# Minibinder design against an ESAT-6-like protein

The target is an ESAT-6-like protein from Microbacteriaceae.

Target sequence: MPMFHVDSDAVSTASAQAQQSIARIQSEVTALHAQLTNLQSSWSGSAATAFQAVVSEWRSTAARVDENLNSINHALSLAAQHYMDIELATARMFRG

Starting binder: MDSERRRRRVNRELREILAPFIEQLEAIIREFDRTSRRIIEALEDDPEDEERVERFFGRFHELLMELIFLLRDIRARLESS

The predicted pose of the binder on its target:
């Protein structure tokens, strides 16, 4: 990797790590949903109703997390593309 | 000079977009932690399931804190340029 691009590389590297973290978080949310659904099937009565309400609230909050993470991921991807476009335009200037 | 100006524009735009999402994420995580504790409390009579769910919530919390650290690092780098 050229040393000339150290600051751009640092933002791009951290952005890629953040996008990997987002994917792991979304996978863990999916796994947790499955666990909570399985637990709900083994309960009855007023305890099951109370548990269902808390799980429903948790799912709503998890959906807001997911939506926020998708927005962050999109912003990082767009910035990465813009940095790449700048690098290509700069390289073309020095070549010609 | 021209490429530095364009990089500064991209940096500013990304910083402006990220800032409210980072703040929203931090607030949502506090709501998430509160709801997760209520679920764990609801499982108090089933310690095997309680431990399993607590482990999932703990891992999830650690991943969220790692993401916040990365986003704050990105934001700091964008502000210094």
């Amino acid at each position: 990797m050229p040393m000339f691009h150290v600051d751009s590389d640092a933002v791009s590297t951290a952005s890629a790590q953040a996008q990997q973290s987002i994917a792991r978080i979304q996978s863990e949310v999916t796994a947790l949903h499955a666990q909570l659904t399985n637990l709900q099937s083994s309960w009855s009565g007023s305890a099951a109703t109370a548990f269902q309400a808390v799980v429903s609230e948790w799912r709503s909050t998890a959906a807001r997390v997911d939506e926020n993470l998708n927005s962050i991921n999109h912003a990082l991807s767009l910035a990465a593309q813009h940095y790449m476009d700048i690098e290509l335009a700069t390289a073309r200037m020095f070549r010609g | 000079m021209d490429s530095e100006r364009r990089r500064r524009r991209v940096n500013r735009e990304l910083r402006e977009i990220l800032a409210p999402f980072i703040e929203q994420l931090e607030a949502i995580i506090r709501e998430f932690d509160r709801t997760s504790r209520r679920i764990i409390e609801a499982l108090e009579d089933d310690p095997e399931d309680e431990e399993r769910v607590e482990r999932f919530f703990g891992r999830f919390h650690e991943l969220l804190m790692e993401l916040i650290f990365l986003l704050r690092d990105i934001r700091a780098r964008l502000e210094s340029s």

All structures and binding effects here are computed, not measured, and may be mistaken.

## Round 1: L18→F + L64→A

Judged against the running best, the starting binder, L18→F + L64→A confers no clear change in predicted binding. Binder L18 only grazes target I72 and L76, whereas the larger phenylalanine rests against A75 and L76. On the binder's second helix, alanine nearly loses L64's contact with target I25. Gain and loss may cancel, and neither mutation is kept.

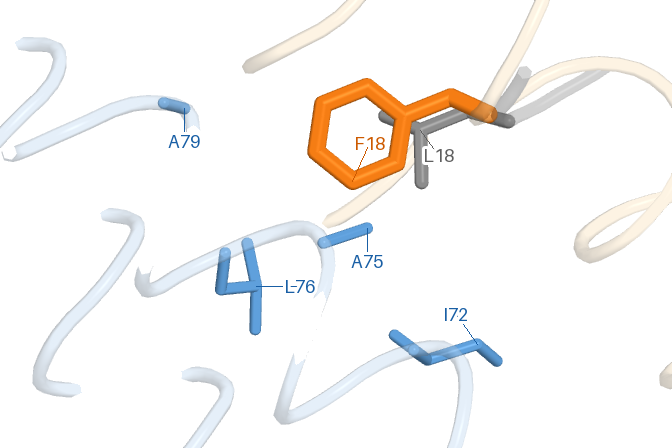
L18→F near target I72, A75 and L76, with the old side chain gray, the new one orange and target residues blue. These views use one predicted model apiece and draw its polar contacts as dashes; some don't hold up in repeat predictions, and the text doesn't count them.

## Round 2: V10→D + R59→L

Under V10→D + R59→L, the predicted affinity of this binder moves sharply downward. Binder V10, early in the first helix, nestles against target A79, H82 and Y83; aspartate leaves that patch and just brushes I86. Leucine gives up binder R59's salt bridge to target E28. A charge probably suits the largely nonpolar patch poorly, though this round cannot separate the mutations.

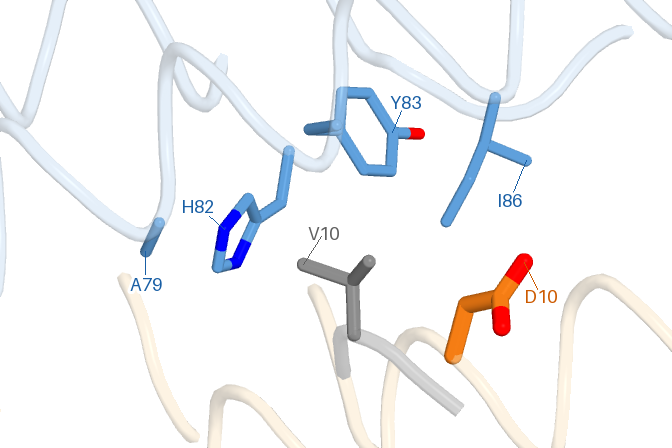
V10→D beside target A79, H82, Y83 and I86.

## Round 3: F60→K + L64→M

Under F60→K + L64→M, predicted affinity for the target goes down steeply. Binder F60 covers target I25 and V29, and binder L64 also meets I25. The variant has no reliable docking position, so its contacts are unknown. Lysine's charge on this hydrophobic surface is a plausible cause.

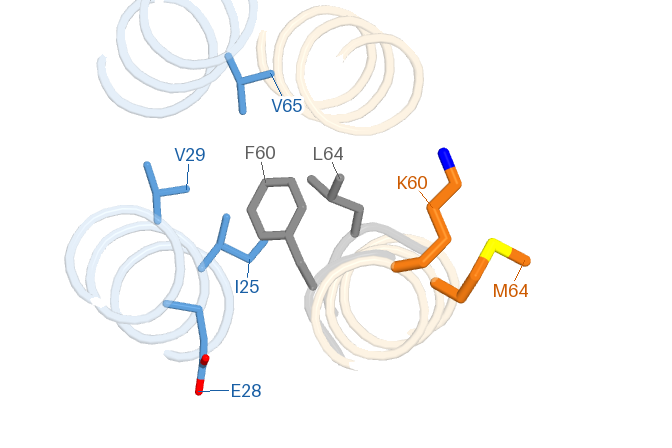
F60→K + L64→M, overlaid on the earlier pose near target I25, E28 and V29.

## Round 4: R7→W + L25→K

Judged against the running best, R7→W + L25→K confers greatly diminished predicted binding. Binder R7 lies against target I86 and pairs with E87, while binder L25 contacts target N68 and L69. The variant cannot be placed with confidence. Losing the salt bridge, burying a lysine, or both could be responsible.

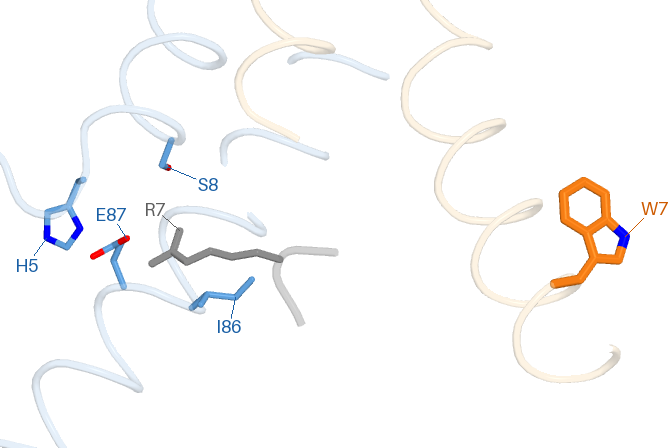
R7→W, overlaid on the earlier pose near target S8, I86 and E87.

## Round 5: F56→M

Under F56→M, the modelled affinity of this binder drops a long way. Binder F56, in the second helix, lies against target L32 and Q35, and with methionine no dependable pose emerges. Because methionine is also hydrophobic, the site seems to need the ring's broad, rigid face.

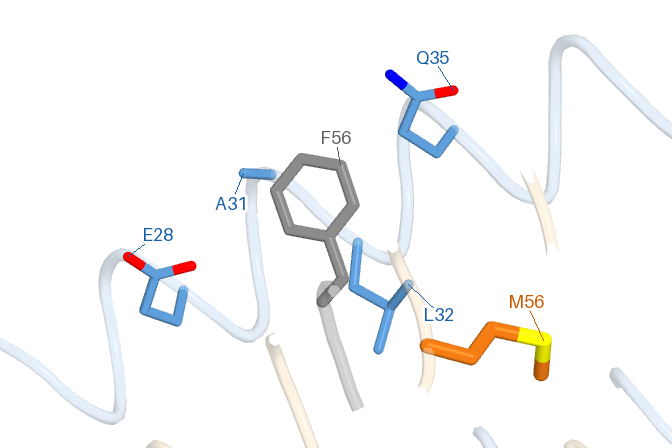
F56→M, overlaid on the earlier pose near target A31, L32 and Q35.

## Round 6: L14→D + F60→Y

Under L14→D + F60→Y, expected affinity for the target falls heavily. Binder L14 sits among target A75, L76 and A79, which offer aspartate no charged partner. Tyrosine adds a hydroxyl to the binder ring that faced target I25 and V29. Either polar group could be costly, and the variant's placement is too uncertain to show which.

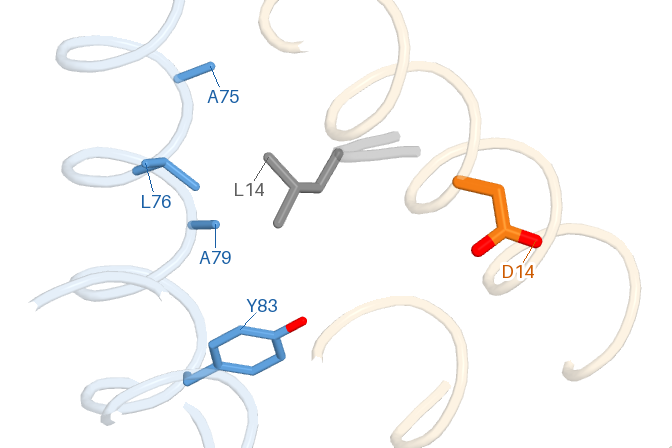
L14→D, overlaid on the earlier pose near target A75, L76 and A79.

## Round 7: L63→Q

Judged against the running best, L63→Q confers much weaker predicted binding. Binder L63 touches target R24 and I25, while glutamine retains only I25. Losing contact with R24 may matter, but so modest a change does not explain the size of the drop.

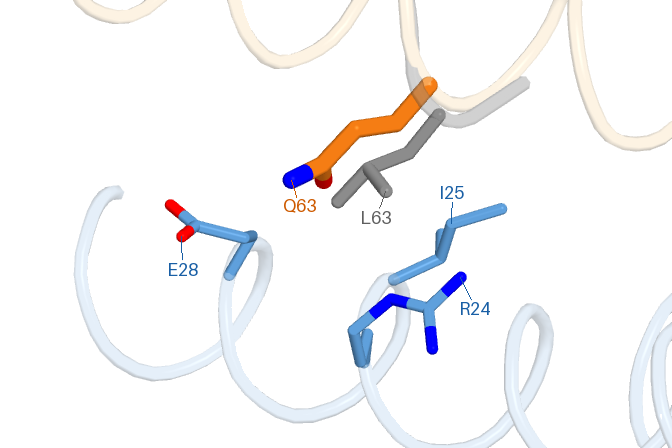
L63→Q beside target R24, I25 and E28.

## Round 8: I39→T

Under I39→T, the computed affinity of this binder moves downward. Late in the first helix, binder I39 fills a hydrophobic pocket formed by target L36, F51, V54, V55 and W58. The smaller, more polar threonine reaches only F51 and V54, probably leaving the pocket underfilled.

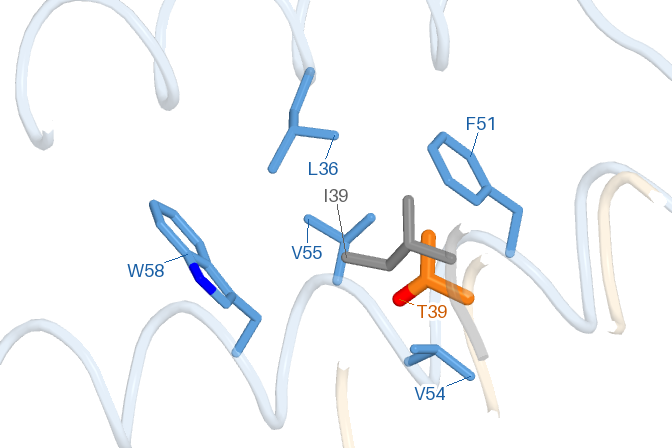
I39→T among target L36, F51, V54, V55 and W58.

## Round 9: F56→H + F57→I

Under F56→H + F57→I, predicted affinity for the target goes down sharply. The neighboring binder rings both contact target L32, with F56 also reaching Q35 and F57 reaching W58. The variant docks differently: histidine finds no lasting partner, and isoleucine lands on target A14 and L76. Together, the phenylalanines appear to hold the binder in register.

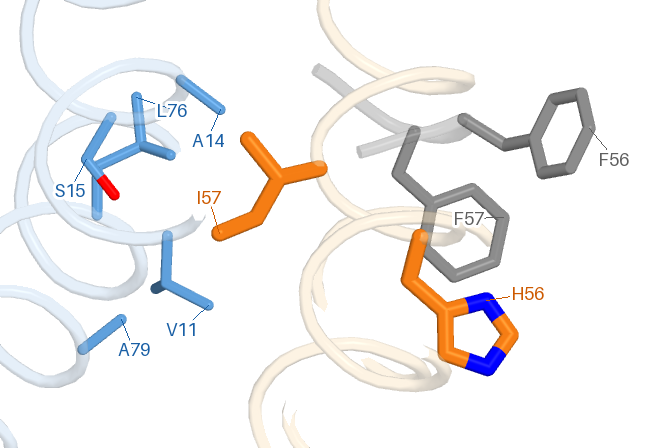
F56→H + F57→I near target A14 and L76, with the old binder overlaid on the new pose.

## Round 10: I39→V + F56→Q

Judged against the running best, I39→V + F56→Q confers far poorer modelled binding. Valine shortens the binder side chain in the pocket by target F51 and W58, and glutamine replaces the ring over target L32. No trustworthy pose results. This fits earlier losses at both positions, without showing each mutation's share.

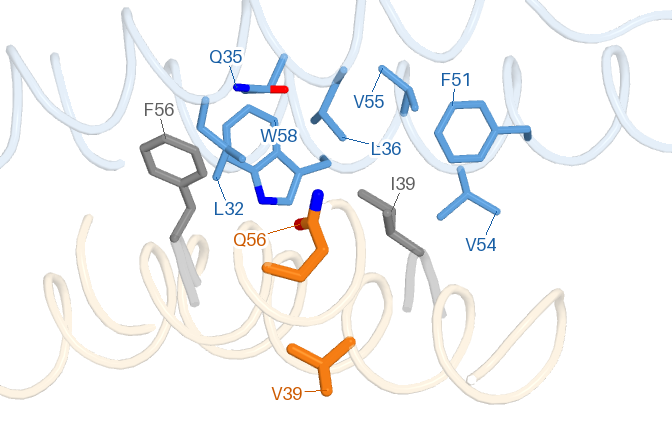
I39→V + F56→Q, overlaid on the earlier pose near target L32, Q35, F51 and W58.

## Round 11: L63→D

Under L63→D, the predicted affinity of this binder hardly moves. Like leucine, the binder's aspartate contacts target I25, and it forms a salt bridge with R24, though it also sits against the like-charged E28. Attraction and repulsion may offset each other. Leucine and aspartate both engage target R24, which could explain why they fare better than glutamine. L63 stays.

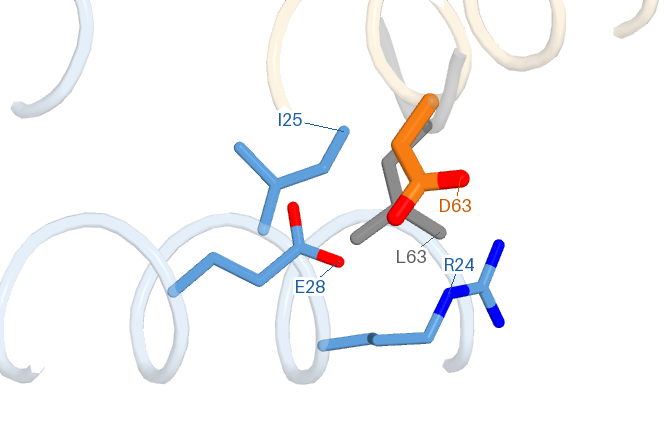
L63→D beside target R24, I25 and E28.

## Round 12: L70→E + L71→S

Under L70→E + L71→S, computed affinity for the target falls steeply. Glutamate preserves binder L70's contacts with target Q17 and A18 and adds a hydrogen bond to S21. Serine loses binder L71's hold on target I72, and binder F21 loses its backbone hydrogen bond to target N68. The new polar contact seemingly cannot make up for removing the leucines.

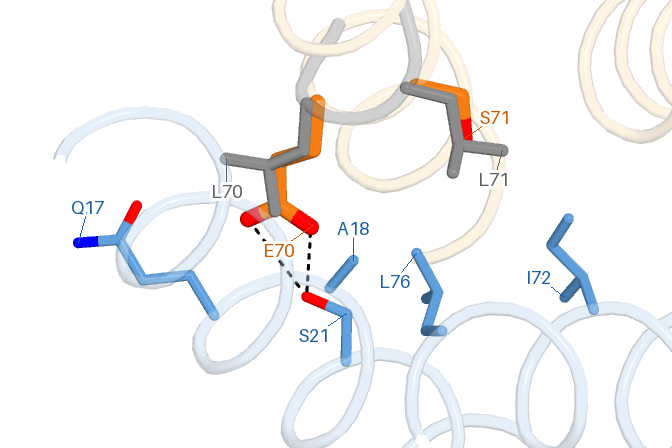
L70→E + L71→S near target Q17, A18, S21 and I72.

## Round 13: R77→V

Judged against the running best, R77→V confers greatly reduced predicted binding. Near the end of the second helix, binder R77 lies along target A10 and V11 without forming a salt bridge. Valine leaves the pose unresolved. Its shorter reach or weaker preference for helices may be responsible.

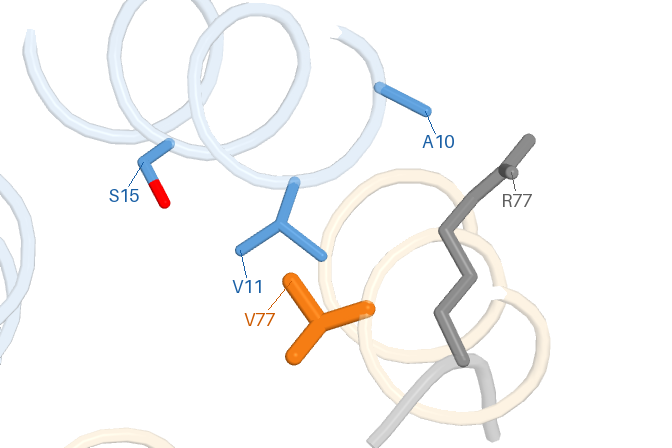
R77→V, overlaid on the earlier pose near target A10, V11 and S15.

## Round 14: R59→E

Under R59→E, the expected affinity of this binder stays about level. Binder R59's salt bridge to target E28 disappears, and glutamate makes no persistent target contact. The bridge therefore looks dispensable, which points to V10→D as the likelier problem in round 2. The running best is unchanged.

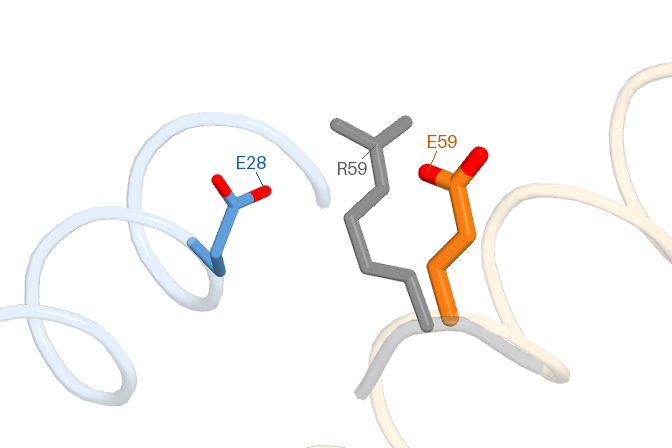
R59→E near target E28.

## Round 15: R7→Y + I28→Q

Under R7→Y + I28→Q, predicted affinity for the target goes up. Tyrosine trades binder R7's salt bridge with target E87 for a hydrogen bond, keeps the I86 contact and extends to S8 and Y83. Binder I28 lay against target R64 and V65; glutamine retains V65 and hydrogen-bonds to N68.

Both new side chains offer a nonpolar surface with a polar tip, which plausibly suits these mixed sites. Neither can be credited alone, and both carry forward in the new running best.

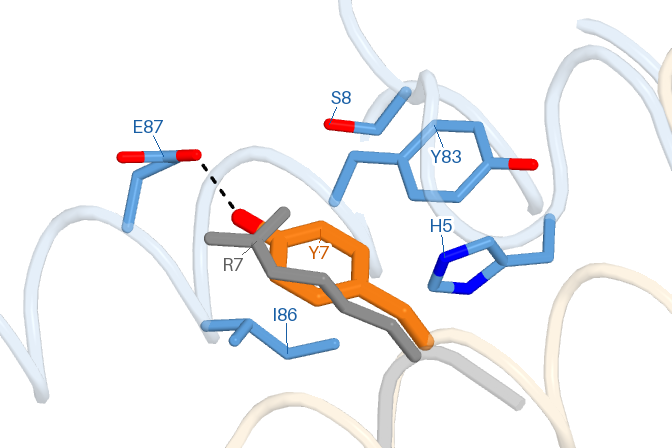
R7→Y beside target S8, Y83, I86 and E87.

## Round 16: F60→V

Judged against the running best, F60→V confers improved predicted binding. In that design, binder F60 touches target I25, V29 and W58; valine touches E28 and V29. Binder Q28 meanwhile gains contact with target R64, including a hydrogen bond to its backbone, while binder F32 loses target T61, A62 and V65.

A compact nonpolar residue may let the helices settle more comfortably, consistent with the poor showing of the pairs containing lysine or tyrosine here. V60 joins the running best.

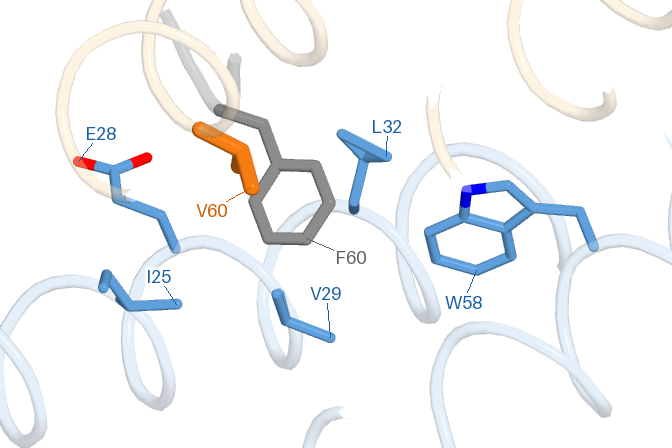
F60→V among target I25, E28, V29 and W58.

## Round 17: T35→G + R38→K

Under T35→G + R38→K, the modelled affinity of this binder is essentially unchanged. Binder T35 rests on target E57 and W58, whereas glycine only skims W58. Lysine reproduces binder R38's contact with target V54 and its salt bridge to E57. The preserved charge pair may explain the tolerance. Neither mutation is adopted.

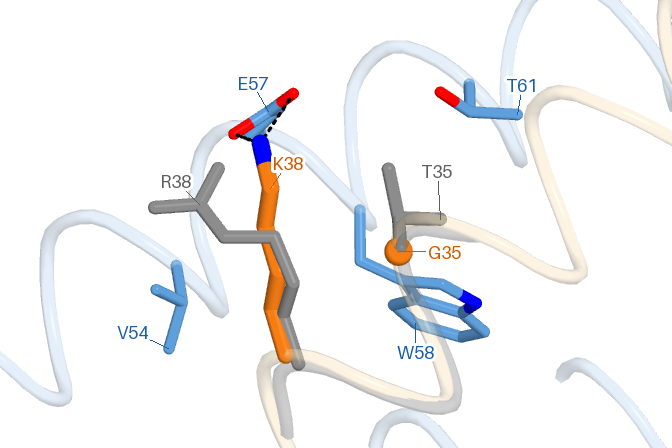
T35→G + R38→K near target V54, E57 and W58.

## Round 18: R38→K + L63→D

Under R38→K + L63→D, predicted affinity for the target holds steady. The binder's lysine again keeps arginine's contacts with target V54 and E57. Aspartate keeps leucine's contact with target I25 and pairs with R24, but remains close to the negative E28. Both look like even exchanges, and neither is kept.

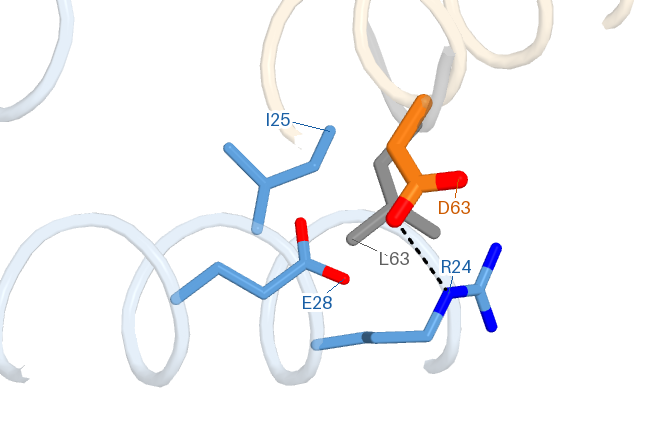
L63→D beside target R24, I25 and E28.

## The resulting design

The best design overall comes from round 16 and carries R7→Y + I28→Q + F60→V. It is predicted to bind better than the starting binder, with a confidently modelled interface.

Final binder: MDSERRYRRVNRELREILAPFIEQLEAQIREFDRTSRRIIEALEDDPEDEERVERFFGRVHELLMELIFLLRDIRARLESS

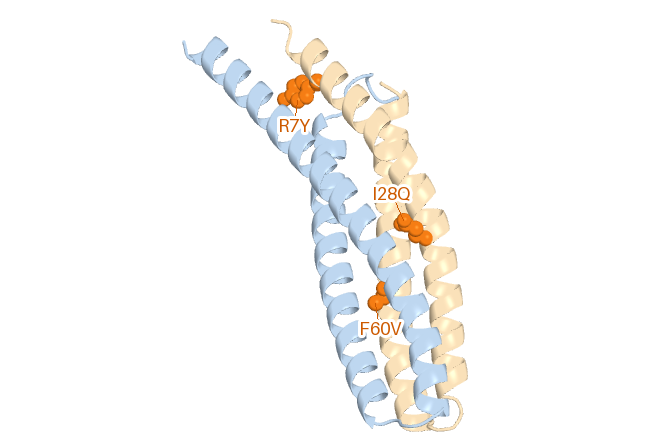
The final complex, with the target pale blue, the binder pale orange and side chains that differ from the start shown as orange spheres.

## What this target wants from a binder

The predictions favor two helices that keep hydrophobic side chains against the target's long nonpolar face. Single mutations support binder I39 in the pocket around target F51 and W58, an aromatic F56 over target L32, a long R77 along target A10, and a compact V60 against target V29. Evidence from paired mutations also favors keeping binder V10, L14, L25, F57, L70 and L71 nonpolar.

Polar groups are favored where partners await them. Binder Y7 by target Y83 and I86, and Q28 by target R64 and N68, are supported as a pair. Binder position 63 accepts leucine or aspartate beside target R24, position 38 accepts arginine or lysine opposite target E57, and R59's salt bridge appears optional.

The predictions argue against charges on the nonpolar patches, shrinking binder I39, replacing F56, glutamine at 63 and valine at 77.